# Fitting an antibody to a sulfur carrier protein

The surface this antibody covers has two characters. Acidic and polar side chains crowd one side, while aromatic and aliphatic ones form a hydrophobic patch on the other. It belongs to the molybdopterin synthase sulfur carrier subunit of a Saprospirales bacterium, and the binder is an Fv made of VH and VL chains.

Target sequence: MINIKYFGIAKEIVGNDVAFIESSTISVADLRQRMNEQYKAFKQIKGYMVAVNQEYAIDSQIINADDEVAIIPPVSGG

Starting design: VH: QVQLVQSGAEVKKPGASVKVSCKASGYTFTSIYIHWVRQAPGQGLEWMGYIRPSKGKTKYNEKFRGKATMTSDTSASTAYMELSSLRSDDTAVYYCARRWFLEFELDYWGQGTTVTVSS VL: DIVMTQSPSTLSASVGDRVTITCKASQSVIVLFAWYQQKPGKAPKLLISDDNTLHSGVPSRFSGSGSGTEFTLTISSLQPDDFATYFCQQLFSYPWTFGQGTKLEIK

Every statement about binding here rests on a predicted interface, so structures and outcomes alike are computed rather than measured. Numbering runs sequentially along each chain. Binder residues are marked VH or VL, and all others are the target's.

At the start, VH meets the target's acidic Glu55, Asp66 and Glu68 and lays CDR-H3 across its strands. VL covers Phe7, Met49, Tyr56 and Ile72. Each mutant is made from the running best and compared with it.

## CDR-H3 against the strands

The first mutant combines VH L102F and VL Y94H. VH Leu102 rests against the target's Asn3, Val18 and Glu68 and makes a backbone hydrogen bond to Glu68, while VL Tyr94 hydrogen-bonds to Gln54. It seems that this pair, when placed in the starting design, is highly unfavorable to predicted binding. No reliable bound structure emerges, so there are no contacts to show which mutation is responsible.

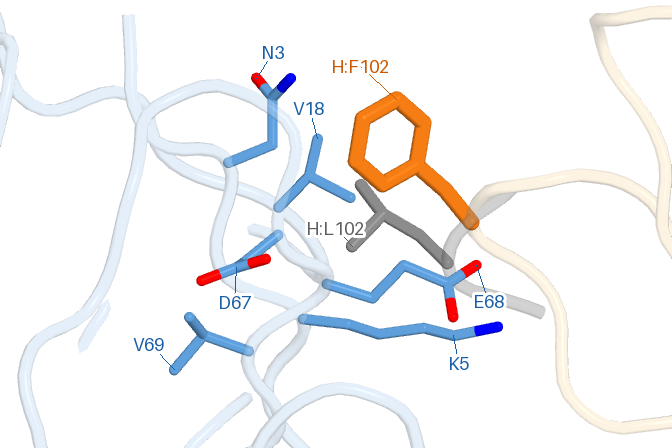
VH L102F near target Asn3, Val18 and Glu68, with the old side chain gray, the new one orange and target residues blue. Here and below, any dashes link polar atoms that lie close in one sampled model; some don't hold up in repeat predictions, and the text doesn't count them.

The next mutant puts a charge at that leucine with VH L102K and adds VH Y33A, trimming a tyrosine that touches and hydrogen-bonds to Glu68. Predicted binding under these mutations is severely impaired. The antibody cannot be placed with confidence. Losing the tyrosine's bond or partly burying a lysine could each be costly.

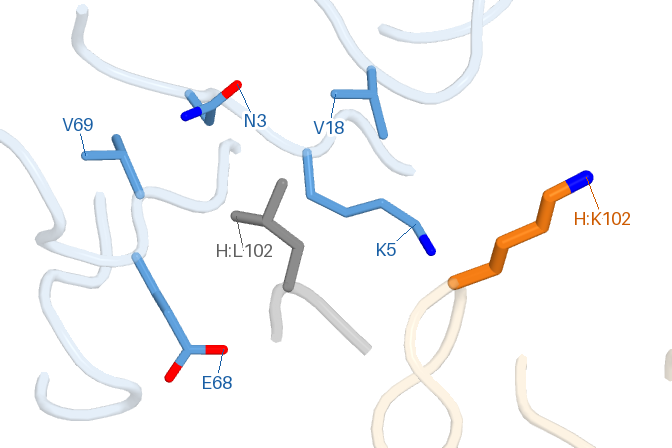
VH L102K, laid onto the earlier design's pose, near target Asn3, Lys5 and Glu68.

VH Phe101 lies against Asn3, Asp66, Asp67 and Glu68. If VH F101L and VH L102F are introduced, swapping it with the neighboring leucine, the computed verdict is a large impairment. The bound arrangement is uncertain. The loop's composition is unchanged, which suggests that the placement of each shape matters more than overall hydrophobicity.

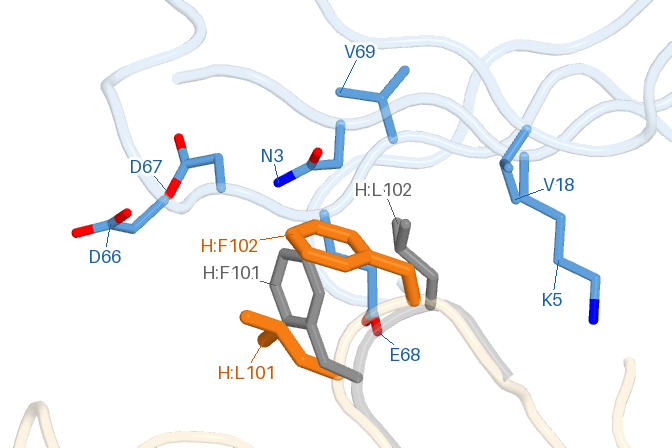
VH F101L and L102F beside target Asn3, Val18, Asp66 and Glu68.

VH L102F is now paired with VL I30Y, which replaces an isoleucine touching Ile72. This combination appears strongly unfavorable to modelled binding, and again yields no trustworthy complex. A ring may be too bulky for the space at VH position 102, although that mutation has not been tested alone.

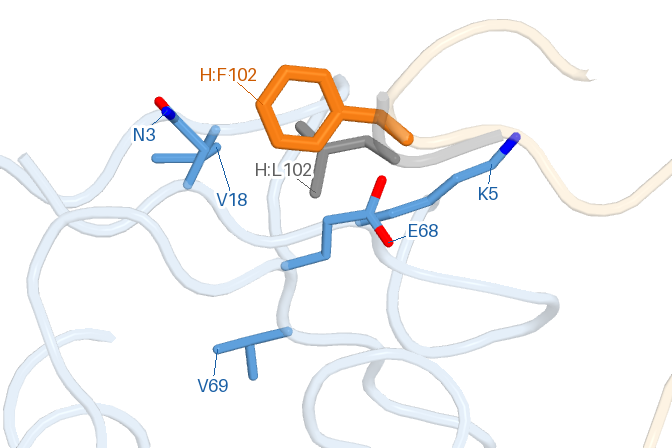
VH L102F among target Asn3, Lys5, Val18 and Glu68.

## VL over the hydrophobic patch

VL I30S exchanges the same CDR-L1 isoleucine, which leans on Ile72, for a small polar residue. Predicted binding under this mutation is improved, and the mutant becomes the running best. VL Ser30 hydrogen-bonds to the backbone of Pro73, and VL Val31 now touches Phe7. A short side chain probably suits this exposed backbone and lets the loop settle against the patch.

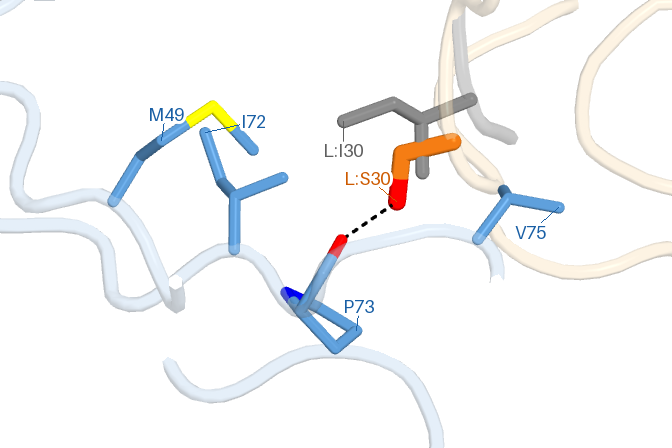
VL I30S beside target Ile72, Pro73 and Val75.

VL S30W replaces that serine, and VL F92T removes a CDR-L3 ring that covers Met49 and Tyr56. If both are introduced, the predicted verdict is severe impairment. VL Trp30 reaches Met49, but VL Thr92 only grazes Gln54 and Glu55, and the backbone bond from that position to Tyr56 is gone. Several CDR-H3 contacts also change, suggesting a shift across the interface.

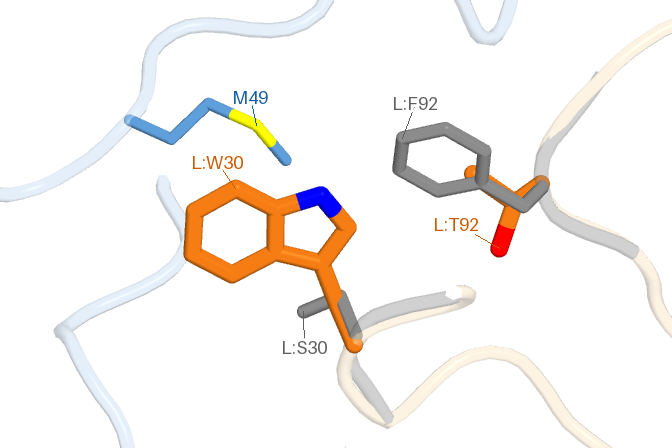
VL S30W and F92T near target Met49, with the old binder laid onto the new pose.

Another mutant joins VH L102F with VL F92K, altering the leucine on Asn3 and Glu68 and the ring on Met49 and Tyr56. Placed in the running best, the pair seems very unfavorable to computed binding. No dependable structure is obtained. Lysine is plausibly a poor match for the hydrophobic patch, but the VH mutation could be enough to explain the loss.

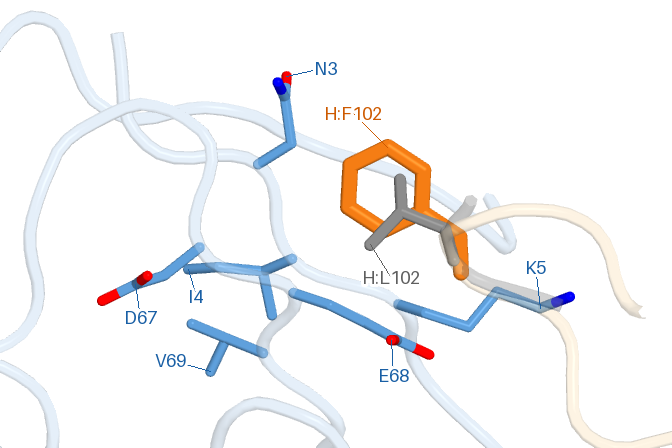
VH L102F near target Asn3, Lys5, Asp67 and Glu68.

VL S30K and VL F92Y replace the serine bonded to Pro73 and add a hydroxyl to the ring on Met49 and Tyr56. Modelled binding under this pair is impaired. VL Lys30 lies against Ile72 without the bond to Pro73, while VL Tyr92 keeps Met49 but loses Tyr56. Either loss could account for the decline.

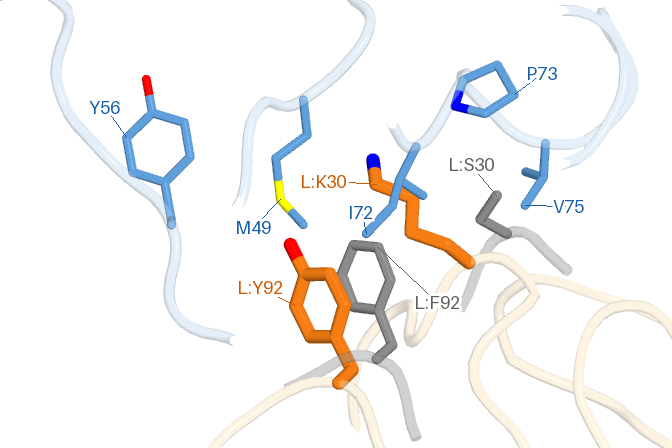
VL S30K and F92Y with target Met49, Tyr56, Ile72 and Pro73.

VL Val31 sits against Phe7. If VL V31L is introduced, the predicted verdict is essentially no change, and valine stays. Leucine touches the same ring, so its extra carbon apparently adds little.

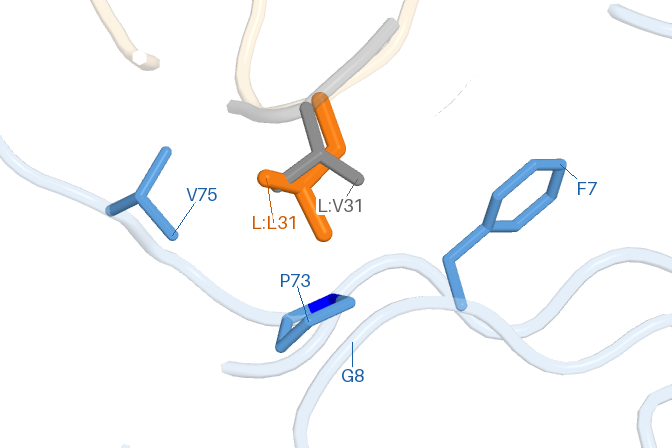
VL V31L beside target Phe7 and Gly8.

VL V31G removes the side chain on Phe7 altogether. It seems that this mutation is unfavorable to predicted binding. Glycine merely brushes Ser76, and VH Arg99 and VH Glu103 lose contacts with Gln54. The position likely needs some hydrophobic bulk, and glycine may also loosen the loop.

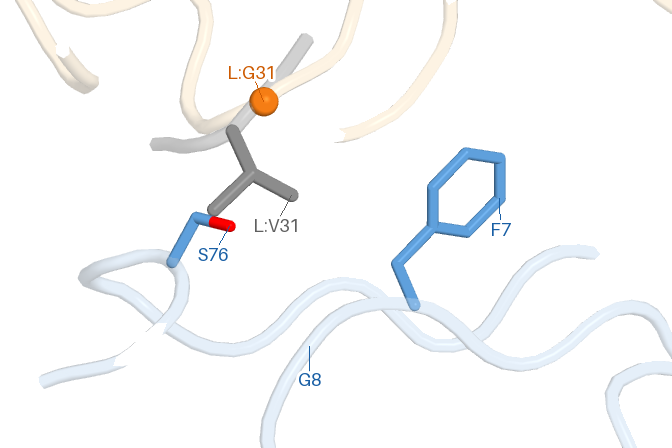
VL V31G with target Phe7, Gly8 and Ser76.

## CDR-L3 and CDR-H3 at the acidic loops

VL Y94F takes the hydroxyl from a tyrosine that touches and hydrogen-bonds to Gln54. Computed binding under this mutation is improved, and it joins VL I30S in the running best. VL Phe94 gives up the hydrogen bond but rests against both Gln54 and Glu55. The broader fit to this loop may be worth more than the lost bond.

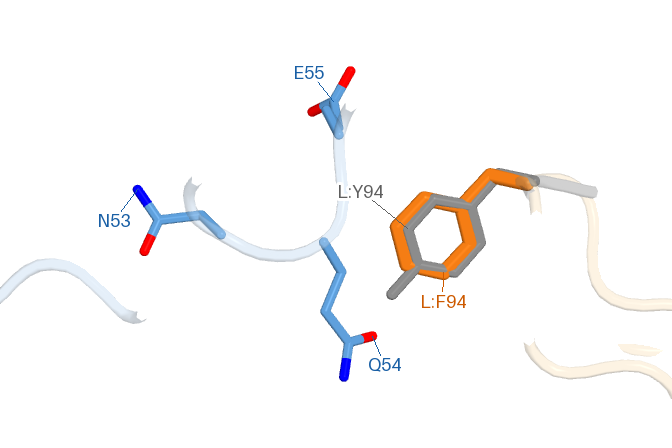
VL Y94F beside target Asn53, Gln54 and Glu55.

VH F101R changes the ring spanning Asn3 and Asp66 to Glu68, while VL S30I returns the serine at Pro73 to isoleucine. With both introduced, the modelled verdict is a large impairment. VH Arg101 forms salt bridges with Asp66 and Glu68 and bonds to the Asp66 backbone, while VH Arg52 trades its own bond to that backbone for a salt bridge. VL Ile30 touches Ile72 and Val75. The reversion probably explains part of the loss, and the new charge pairs may not repay the cost of shedding water.

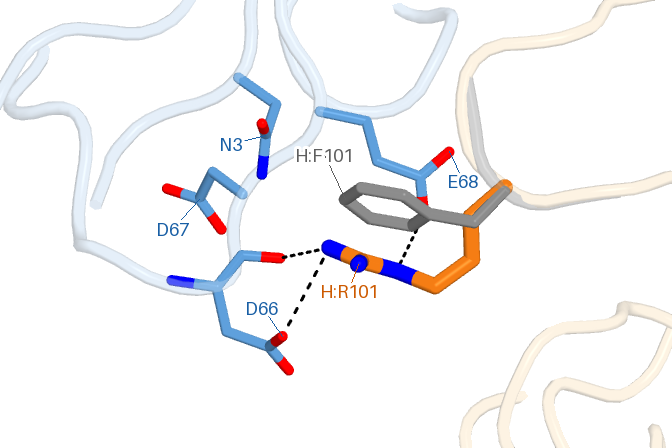
VH F101R near target Asn3, Asp66, Asp67 and Glu68.

## The CDR-L1 rim

VL S28D adds a negative charge where serine only skims Val75. Placed in the running best, it seems inconsequential for predicted binding and is not kept. Aspartate makes equally little contact, probably remaining in solvent. Elsewhere, VH Phe101 slips off Asn3 without evident cost.

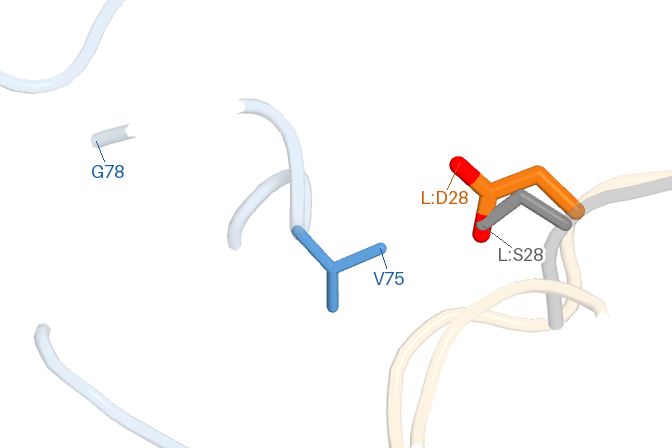
VL S28D near target Val75 and Gly78.

VL V31M lengthens the side chain that meets Phe7. Modelled binding under this mutation is preserved, and valine again stays. Methionine reaches Gly8 and Pro73 as well as Phe7, but covering Phe7 may be all this position needs to do.

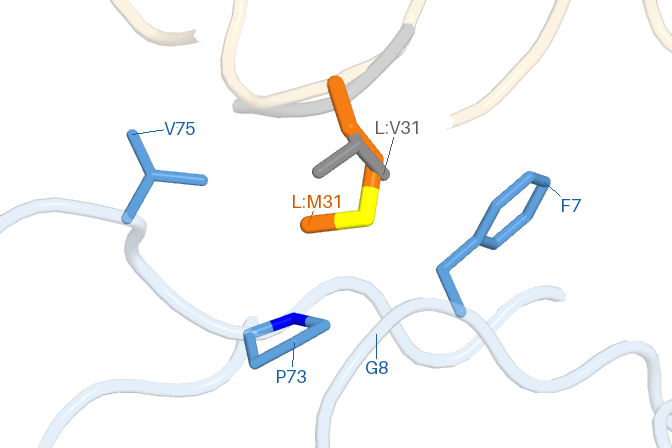
VL V31M with target Phe7, Gly8 and Pro73.

## Around Gln54, Glu55 and Asp66

VH W100R replaces a tryptophan in faint contact with Glu68, and VL F94H replaces the ring on Gln54 and Glu55. If both are introduced, the predicted verdict is improvement, and both pass into the running best. VL His94 hydrogen-bonds to Gln54 and Glu55, whereas VH Arg100 hardly reaches Glu68. VH Arg99 gains a bond to Gln54 and VH Leu102 touches Val18, though VH Glu103 loses its backbone bond to Gln54 and VH Lys55 lies less closely on Asp66.

Histidine plausibly suits this polar loop by combining a flat ring with hydrogen-bonding nitrogens, and arginine may complement the nearby negative charge. Their contributions cannot be separated. The result does suggest that VH L102F was the likelier problem in the first mutant, which also carries VL His94.

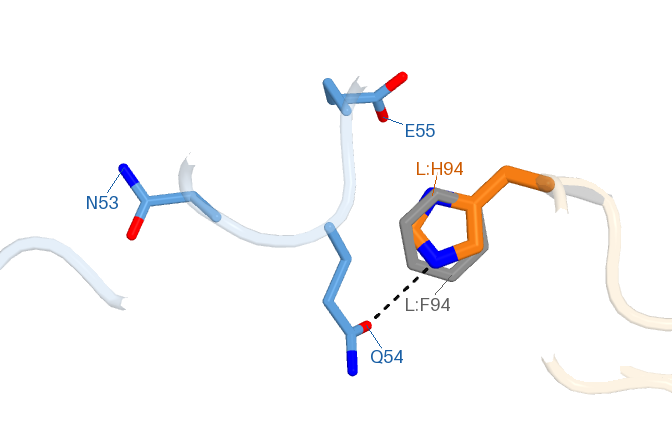
VL F94H beside target Asn53, Gln54 and Glu55.

VH R52H shortens the CDR-H2 residue that hydrogen-bonds to the Asp66 backbone. It seems that this mutation alone is highly unfavorable to computed binding. Histidine finds no lasting contact, VH Tyr33 loses Glu68, and VH Lys55 loses its salt bridge to Asp66. New bonds from VH Tyr50 to Glu55 and from VL Asp51 to Gly8 and Lys11 do not compensate. Arginine's reach likely anchors this side of the interface.

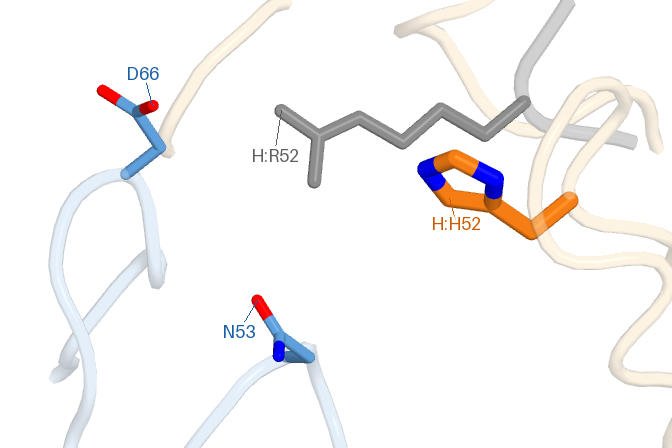
VH R52H with target Asn53 and Asp66.

## CDR-L1 beside Pro73

VL S30M puts a long hydrophobic side chain in place of the serine bonded to Pro73. Predicted binding under this mutation is impaired, so serine stays. Methionine touches Met49, Ile72 and Pro74, but the bond to Pro73 disappears, as does the backbone bond from VL Phe92 to Tyr56. Well-placed hydrogen bonds appear to matter more here than added hydrophobic contact.

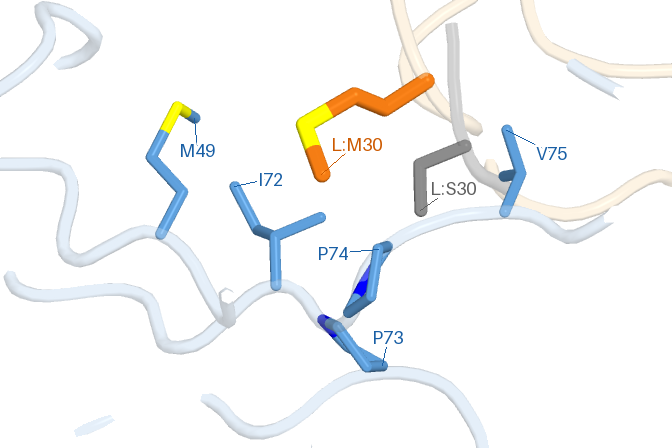
VL S30M among target Met49, Ile72, Pro73 and Pro74.

## The whole interface

The best design overall carries VH W100R, VL I30S and VL Y94H, the last reached by way of phenylalanine. It is predicted to bind far better than the starting design.

Final design: VH: QVQLVQSGAEVKKPGASVKVSCKASGYTFTSIYIHWVRQAPGQGLEWMGYIRPSKGKTKYNEKFRGKATMTSDTSASTAYMELSSLRSDDTAVYYCARRRFLEFELDYWGQGTTVTVSS VL: DIVMTQSPSTLSASVGDRVTITCKASQSVSVLFAWYQQKPGKAPKLLISDDNTLHSGVPSRFSGSGSGTEFTLTISSLQPDDFATYFCQQLFSHPWTFGQGTKLEIK

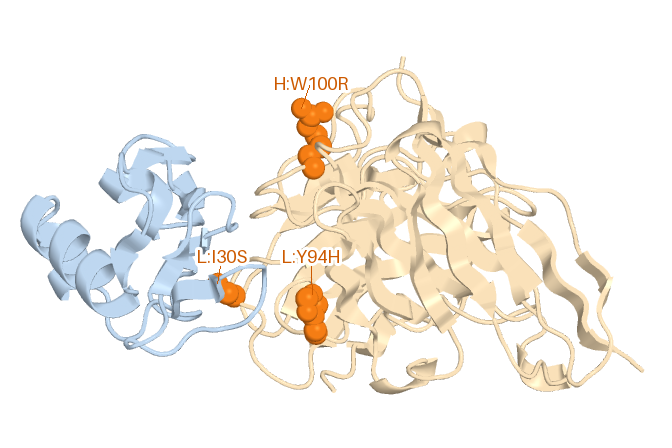
The final complex, with the target pale blue, the binder pale orange and side chains that differ from the start as orange spheres.

On the target's acidic side, the predictions favor long basic side chains and hydrogen-bond donors. The clearest case is VH Arg52 at the Asp66 backbone. Around it, VH Lys55, VH Lys59 and VH Arg99 pair with Asp66, Glu55 and Glu68 respectively, and VH Tyr33 bonds to Glu68. Across the strands, the favored designs keep VH Phe101 and VH Leu102, along with the untested VH Glu103 at Lys5 and VH Phe104 at Phe7.

On the hydrophobic side, the predictions favor a small hydrogen-bonding serine at VL 30, a hydrophobic side chain at VL 31 to cover Phe7, and phenylalanine at VL 92 over Met49 and Tyr56. At VL 94, they prefer a compact ring that engages both Gln54 and Glu55.

They argue against bulk at VL 30, glycine at VL 31 and histidine at VH 52. Replacing VH Tyr33, VH Phe101, VL Phe92 or especially VH Leu102 also looks risky, though that evidence comes entirely from paired mutations.